# Fitting a nanobody to a charged site on an AAA domain protein

A surface that mixes charged and oily side chains poses a chemical problem: a binder must cover the nonpolar patches without stranding charges away from water. The site considered here, on an AAA domain-containing protein from Paenibacillus, was such a surface, with acidic residues and arginines among aromatic and aliphatic groups on helices and loops.

Target sequence: MSNNHAKIYVITGPCAAGKTTISGMIASKMNNSAFIQGDYIYLMVVGGFVVPWEDDGTYIDLFWENILAITENFIIRNISVVLEYVIFPEQTKRIVDRFKEKNIPIKYTVLMADENTIRERDSNRDVHERMGERAIILLNELKEMNIEEKYILDTTNLSKDQVVNTIMTENRFLL

The starting binder was a 113-residue nanobody: EVQLVESGGGVVQPGGSLRLSCVASRITVSVRNMAWYRQTPGNQRDWLATIAEEDKTGYADSVKGRFTVSRDNAKNTVYLQMNSLRPEDTALYYCRDLTYDYWGQGTLVTVSS

Predicted starting complex, target first:
Amino acid sequence: MSNNHAKIYVITGPCAAGKTTISGMIASKMNNSAFIQGDYIYLMVVGGFVVPWEDDGTYIDLFWENILAITENFIIRNISVVLEYVIFPEQTKRIVDRFKEKNIPIKYTVLMADENTIRERDSNRDVHERMGERAIILLNELKEMNIEEKYILDTTNLSKDQVVNTIMTENRFLL
Amino acid sequence: EVQLVESGGGVVQPGGSLRLSCVASRITVSVRNMAWYRQTPGNQRDWLATIAEEDKTGYADSVKGRFTVSRDNAKNTVYLQMNSLRPEDTALYYCRDLTYDYWGQGTLVTVSS
């Protein structure tokens, strides 16, 4: 048996679904863990500002290269990773393919809530983090993608502790 | 699943024009950074043009002045208008969502000399 017990949690969902809070709580419950907020990786480039309409794809390509490389550096040192970002089901193939040979368990969870709950949670966020109607657009896009139900966790009527426990204990989220 | 479906490719003479379409499903193009790329066999995909929010646009030097990117939000469609086509524009043309990194399957453009 391998002595490496590291695992990967991929936590995704619309804005205001609780991704950041839930991801931090999951990471805190493990002895050796890293929490990667995808927005921080995406925004690491500071110098040489490029407006969105002049972006030739460099930043999204760098995001994926960096996310996978950083995650691997933790995993090979037996440090589990909780990755929080908007990651659609087809994109999980990149993560699975990178870690296939290491036999690392990977869970994929799409946090969802009803529209009213998303609106309320968004309105309670710091002003600079609020997404307004864009949060609802993303929510509706995810609903229309026919994501396998086993990956979806509806948080509308669950406490944060119930959400964390469900993700950590249930095998249905395994990729 | 998210799909980006390109169409409008075909055979055209040098100096001619084509309009490519990219119809998106399951995502909303009006809030995305959408881009066009092209690829010749054995080479990497080359960026051509991006359309961002508020219809702000940018172009690679090789196509500036000849190609125009636009979109129709009601049809959830992005367009690439290609004018003054040259034999070196022969390629497989791809639509890409730069926000979440989705690709279409491509549409072939052949400019015969």

All structures and binding outcomes described here were computed rather than measured. Residues are numbered sequentially along each chain, not by an antibody scheme. Each trial mutated the nanobody and was compared with the parent sequence, the best design up to that point.

## Trial 1: Glu53 to Pro

Glu53, in CDR2, formed a salt bridge with the target's Arg134. Proline was predicted to weaken binding greatly and was discarded. No reliable pose emerged, but losing the charge and constraining the backbone could both have contributed.

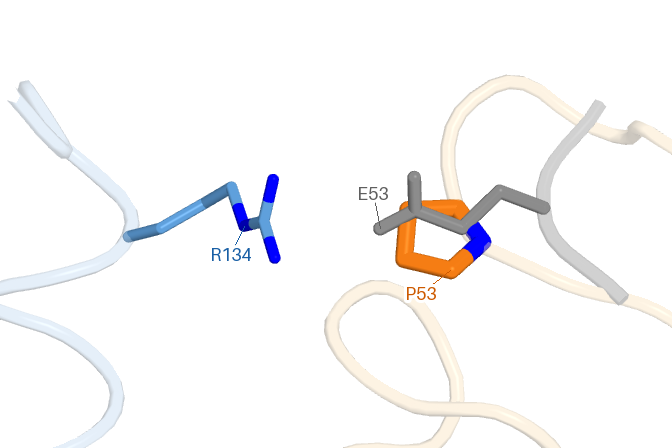
Glu53 to Pro beside Arg134, with the old side chain in gray, the new one in orange and target residues in blue. Here and below, any dashes link polar atoms that lie close in one sampled model; the text follows the consensus of the predictions, so the two can differ.

## Trial 2: Gly58 to Ala

Gly58, also in CDR2, made a backbone-to-backbone hydrogen bond with the target's Trp53. With alanine, the nanobody was less likely to bind, by the model, and glycine stayed. Ala58 rested against the target's Glu54 but lacked the hydrogen bond, suggesting that even a methyl group hindered the backbones' approach.

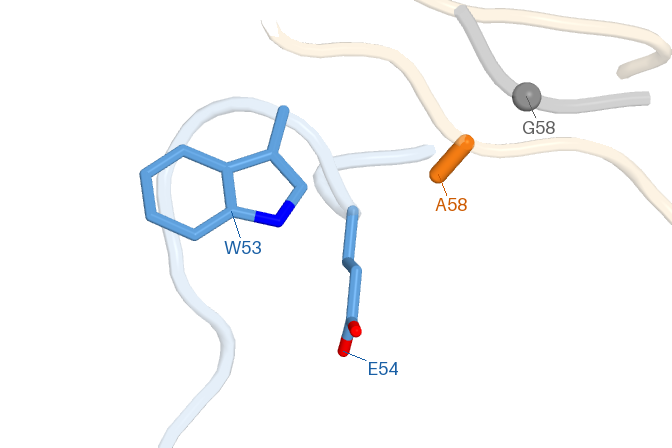
Gly58 to Ala, with the target's Trp53 and Glu54.

## Trial 3: Thr57 to Phe

Thr57 of CDR2 only grazed the target's Trp53. Phenylalanine was predicted to be strongly deleterious and was dropped. The complex could not be modelled with confidence, and threonine's faint contact did not explain so large an effect.

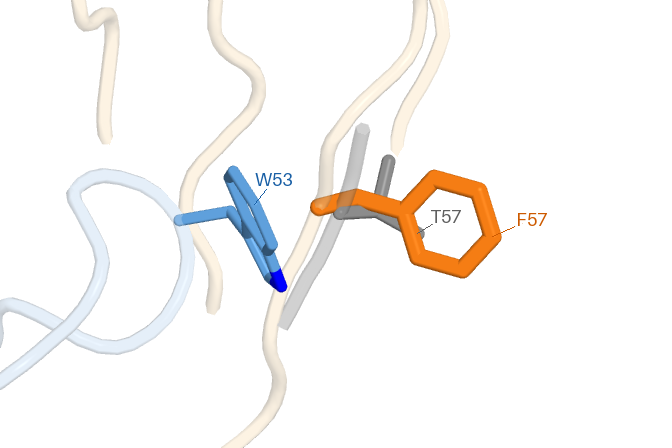
Thr57 to Phe near the target's Trp53, with the variant laid onto the parent's pose.

## Trial 4: Ile27 to Val and Gly58 to Ala

Ile27, in CDR1, brushed the target's Glu141 and Met145, while Gly58 bonded to the backbone of its Trp53. Together, the mutations were predicted to diminish binding, and neither was kept. Val27 remained at the margin, and Ala58 again traded the hydrogen bond for contact with the target's Glu54. Given trial 2, alanine was the likelier cause.

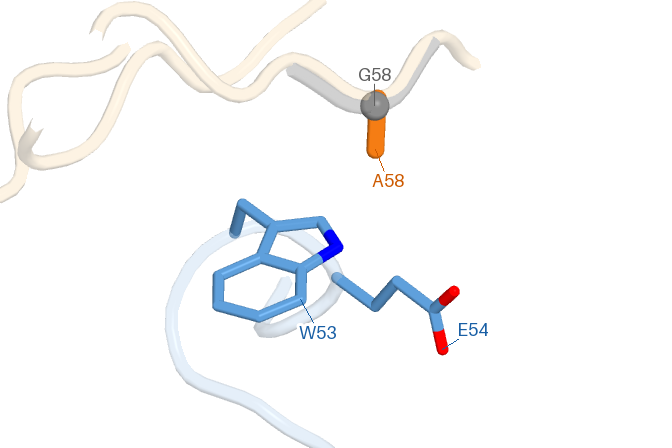
Gly58 to Ala in the double mutant, with the target's Trp53 and Glu54.

## Trial 5: Arg26 to Tyr

Arg26, in CDR1, hydrogen-bonded to the backbone of the target's Glu144 and lay against Met145. Tyrosine was predicted to strengthen binding and entered the parent sequence. Tyr26 gave up the hydrogen bond but packed against both residues, and the binder's Tyr102 gained contact with the target's Gln91. A flat ring probably covered the methionine better than a flexible, charged chain.

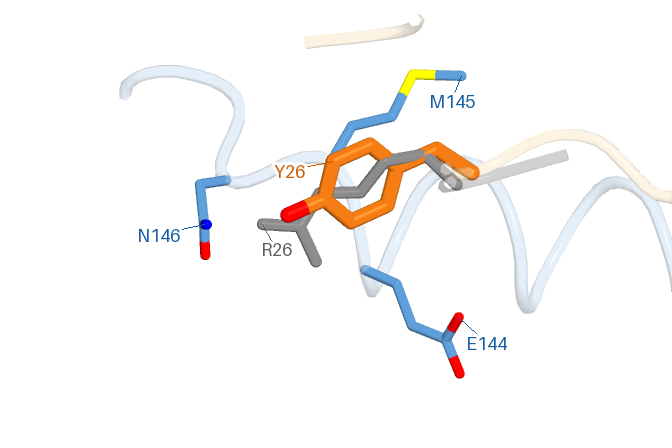
Arg26 to Tyr, with the target's Glu144, Met145 and Asn146.

## Trial 6: Asp101 to Ser and Tyr102 to Phe

In CDR3, Asp101 touched the target's Ile60 and Trp64 and paired with Arg94, but sat near the like-charged Asp61. Tyr102 lay against the target's Phe88, Glu90 and Gln91, hydrogen-bonding to Glu90. The double mutation was predicted to be beneficial and was carried forward.

Ser101 retained only the Ile60 contact, Phe102 kept the packing without the hydrogen bond, and the binder's Glu53 settled against the target's Arg134. Either relief of charge repulsion or a less polar ring might have helped; this trial could not separate them.

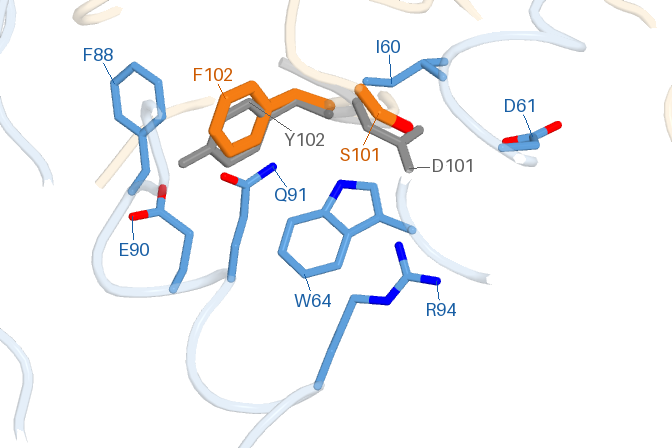
Asp101 to Ser and Tyr102 to Phe, with the target's Ile60, Asp61, Trp64, Phe88, Glu90, Gln91 and Arg94.

## Trial 7: Thr50 to Leu

Thr50, in CDR2, packed against the target's Trp53 and hydrogen-bonded to the backbone of Asp55. The model made the leucine variant far less likely to bind, so threonine remained. Leu50 still met Trp53 but lost the hydrogen bond, and other binder residues lost packing against the target's Pro52, Glu54 and Arg134. The position apparently suited a small polar side chain.

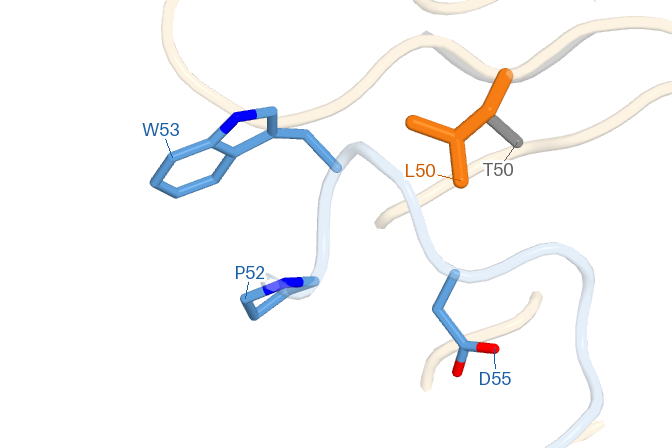
Thr50 to Leu, with the target's Pro52, Trp53 and Asp55.

## Trial 8: Ser101 to Asp

Ser101 touched only the target's Ile60. Returning to aspartate was predicted to boost binding, and this variant became the parent sequence. Asp101 regained the target's Trp64 and the Arg94 salt bridge, and its backbone also hydrogen-bonded to Arg94. These gains seemingly outweighed repulsion from Asp61 and the loss of the binder's Glu53 packing on Arg134.

The predicted gain in trial 6 could now be assigned to Phe102. Tyrosine's hydroxyl may have cost more to remove from water than its hydrogen bond repaid.

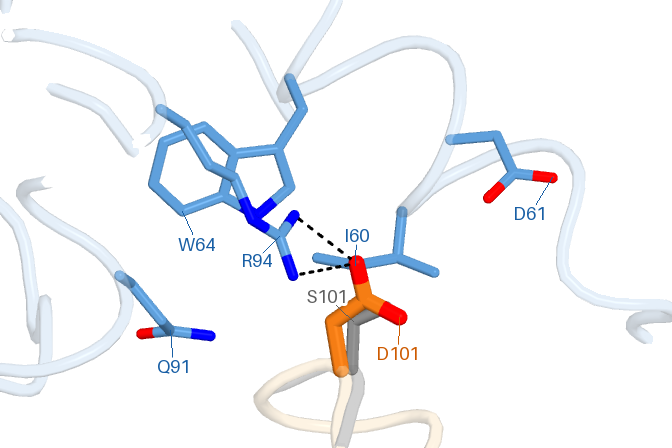
Ser101 to Asp, with the target's Ile60, Asp61, Trp64, Gln91 and Arg94.

## Trial 9: Arg96 to Leu

Arg96, in CDR3, formed a salt bridge with the target's Asp61. Leucine was predicted to diminish binding sharply and was rejected. No dependable pose was obtained. Removing the positive charge plausibly left Asp61 without a partner, close to the binder's acidic Asp101.

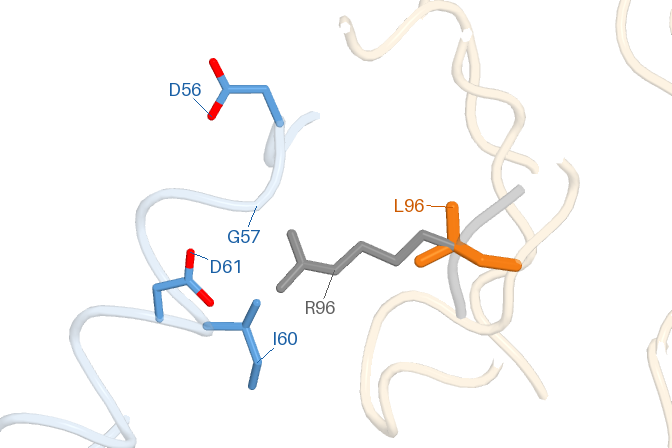
Arg96 to Leu, with the target's Asp56, Gly57, Ile60 and Asp61.

## Trial 10: Ile27 to Tyr and Arg32 to His

Both CDR1 residues faced the target's Glu141, Ile27 grazing it and Arg32 forming a salt bridge. The pair of mutations was predicted to weaken binding, leaving the parent sequence unchanged.

Tyr27 reached the target's Met145, but His32 scarcely met Glu141. The binder's Tyr26 and Thr28 lost their packing, although its Leu98 and Tyr100 found new contacts. Either the missing salt bridge or rearrangement around Tyr27 could have been responsible.

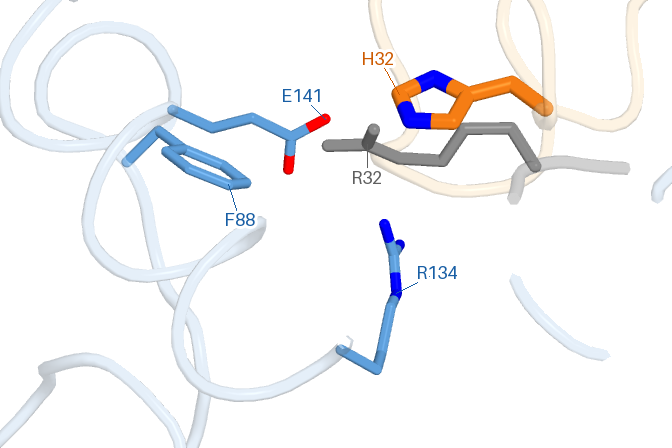
Arg32 to His in the double mutant, with the target's Phe88, Arg134 and Glu141.

## Trial 11: Gly58 to Ala and Phe102 to Trp

Gly58 bonded to the backbone of the target's Trp53, and Phe102 lay against its Phe88, Glu90 and Gln91. This combination was predicted to be highly deleterious and was set aside.

Ala58 again touched the target's Glu54 and lost its hydrogen bond. Trp102 lost Gln91, while in the framework Val2 lost a backbone hydrogen bond to the target's Glu90 and Trp47 parted from Glu54. The larger ring may have added to alanine's penalty, but it was not tested alone.

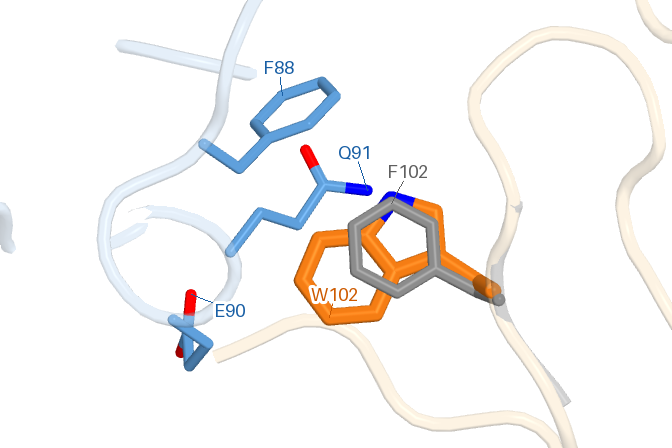
Phe102 to Trp in the double mutant, with the target's Phe88, Glu90 and Gln91.

## Trial 12: Val31 to Trp

Val31, in CDR1, packed against the target's Ile137, and its backbone hydrogen-bonded to Arg134. Tryptophan left the nanobody much less likely to bind, by the model, and was not retained. Trp31 touched both residues but lost the hydrogen bond, perhaps because its bulk held the loop away from the helix.

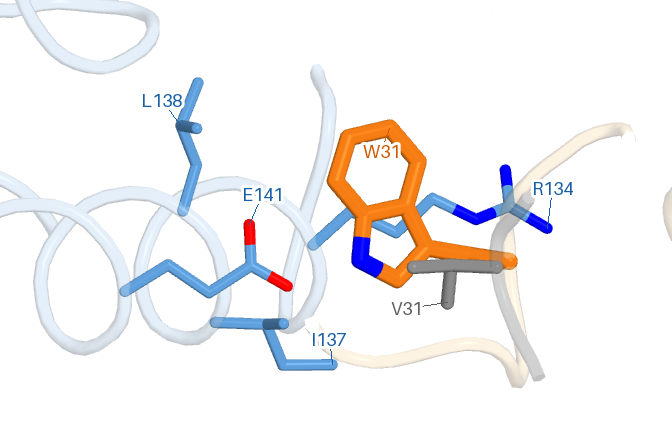
Val31 to Trp, with the target's Arg134, Ile137, Leu138 and Glu141.

## Trial 13: Ile27 to Val

Ile27 made only glancing contact with the target's Glu141. Valine was predicted to be essentially neutral, and the parent sequence stood. Val27 was equally peripheral, which supported attributing the outcome of trial 4 to alanine.

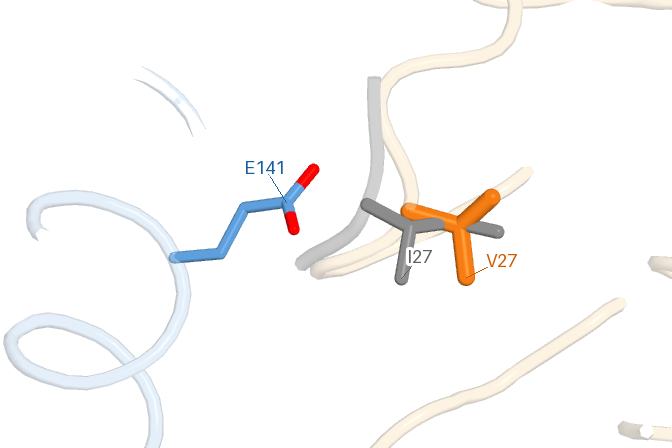
Ile27 to Val, with the target's Glu141.

## Trial 14: Gly58 to Leu

Gly58 still held its backbone hydrogen bond to the target's Trp53. A large weakening of binding was predicted for leucine, which was discarded. Leu58 packed against the target's Trp53 and Glu54 without that bond. The binder's Asn33 and Leu98 gained contacts, but its Trp47 and Thr50 lost some. As with alanine, a side chain seemed to obstruct backbone pairing.

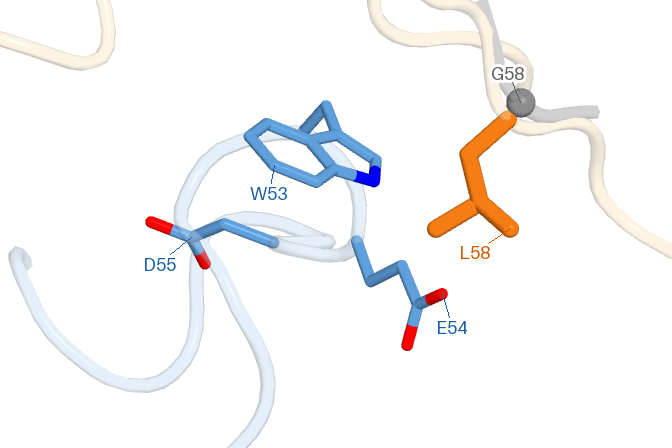
Gly58 to Leu, with the target's Trp53, Glu54 and Asp55.

## Trial 15: Ile27 to Phe and Thr50 to Arg

Ile27 skimmed the target's Glu141, while Thr50 engaged its Trp53 and the Asp55 backbone. These mutations were predicted to diminish binding severely, and neither was adopted.

The pose shifted. Phe27 made no steady contact, and Arg50 instead met the target's Glu54 and Asp56. The binder's Tyr26 lost its packing, and its Arg96 approached the target's like-charged Arg94. Trial 7 made bulk at position 50 a suspect, although neither mutation was isolated.

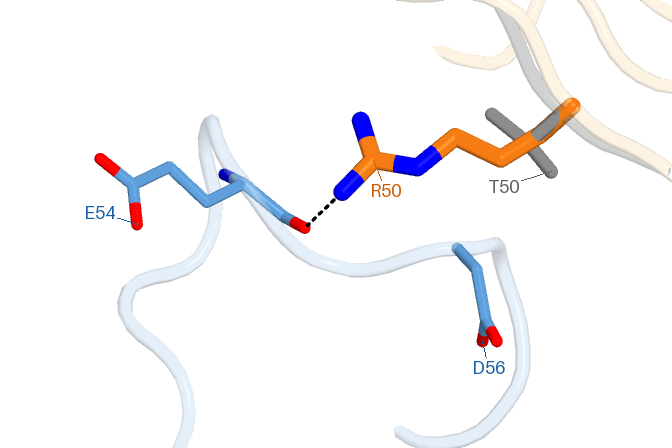
Thr50 to Arg near the target's Glu54 and Asp56, with the old binder laid onto the new pose.

## What the target asked of a binder

The best design came from trial 8 and differed from the start by Arg26 to Tyr and Tyr102 to Phe. It was far more likely to bind, by the model, and its interface was predicted with confidence.

Final sequence: EVQLVESGGGVVQPGGSLRLSCVASYITVSVRNMAWYRQTPGNQRDWLATIAEEDKTGYADSVKGRFTVSRDNAKNTVYLQMNSLRPEDTALYYCRDLTYDFWGQGTLVTVSS

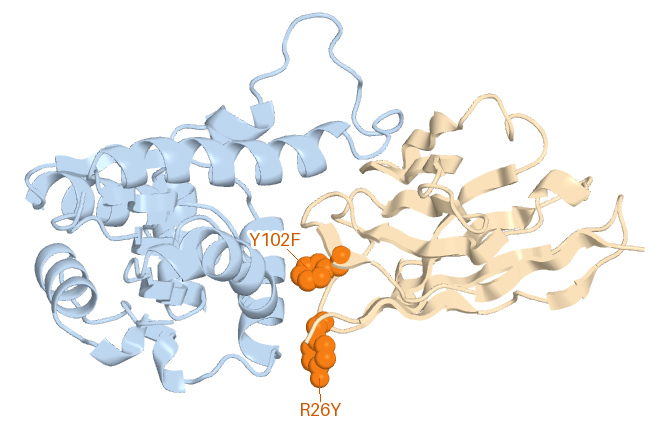
The final complex, with the target in pale blue, the binder in pale orange and side chains that differ from the start as orange spheres.

The predictions favored aromatic rings at two binder positions: Tyr26 against the target's Glu144 and Met145, and Phe102 against its Phe88, Glu90 and Gln91. They also favored complementary charges, with binder Arg96 facing Asp61, Asp101 facing Arg94 and, less certainly, Glu53 facing Arg134 and Arg32 facing Glu141. The binder's Thr28, Tyr37, Trp47 and Tyr100 supplied further contacts but were never varied.

Elsewhere, the predictions favored small binder residues: glycine at 58 and threonine at 50 to bond with the backbone of the target's Trp53 loop, and valine at 31 beside its Ile137. Position 27 tolerated isoleucine or valine. The changes to avoid were added bulk at positions 31, 50, 57 and 58, and removal of a salt-bridging charge.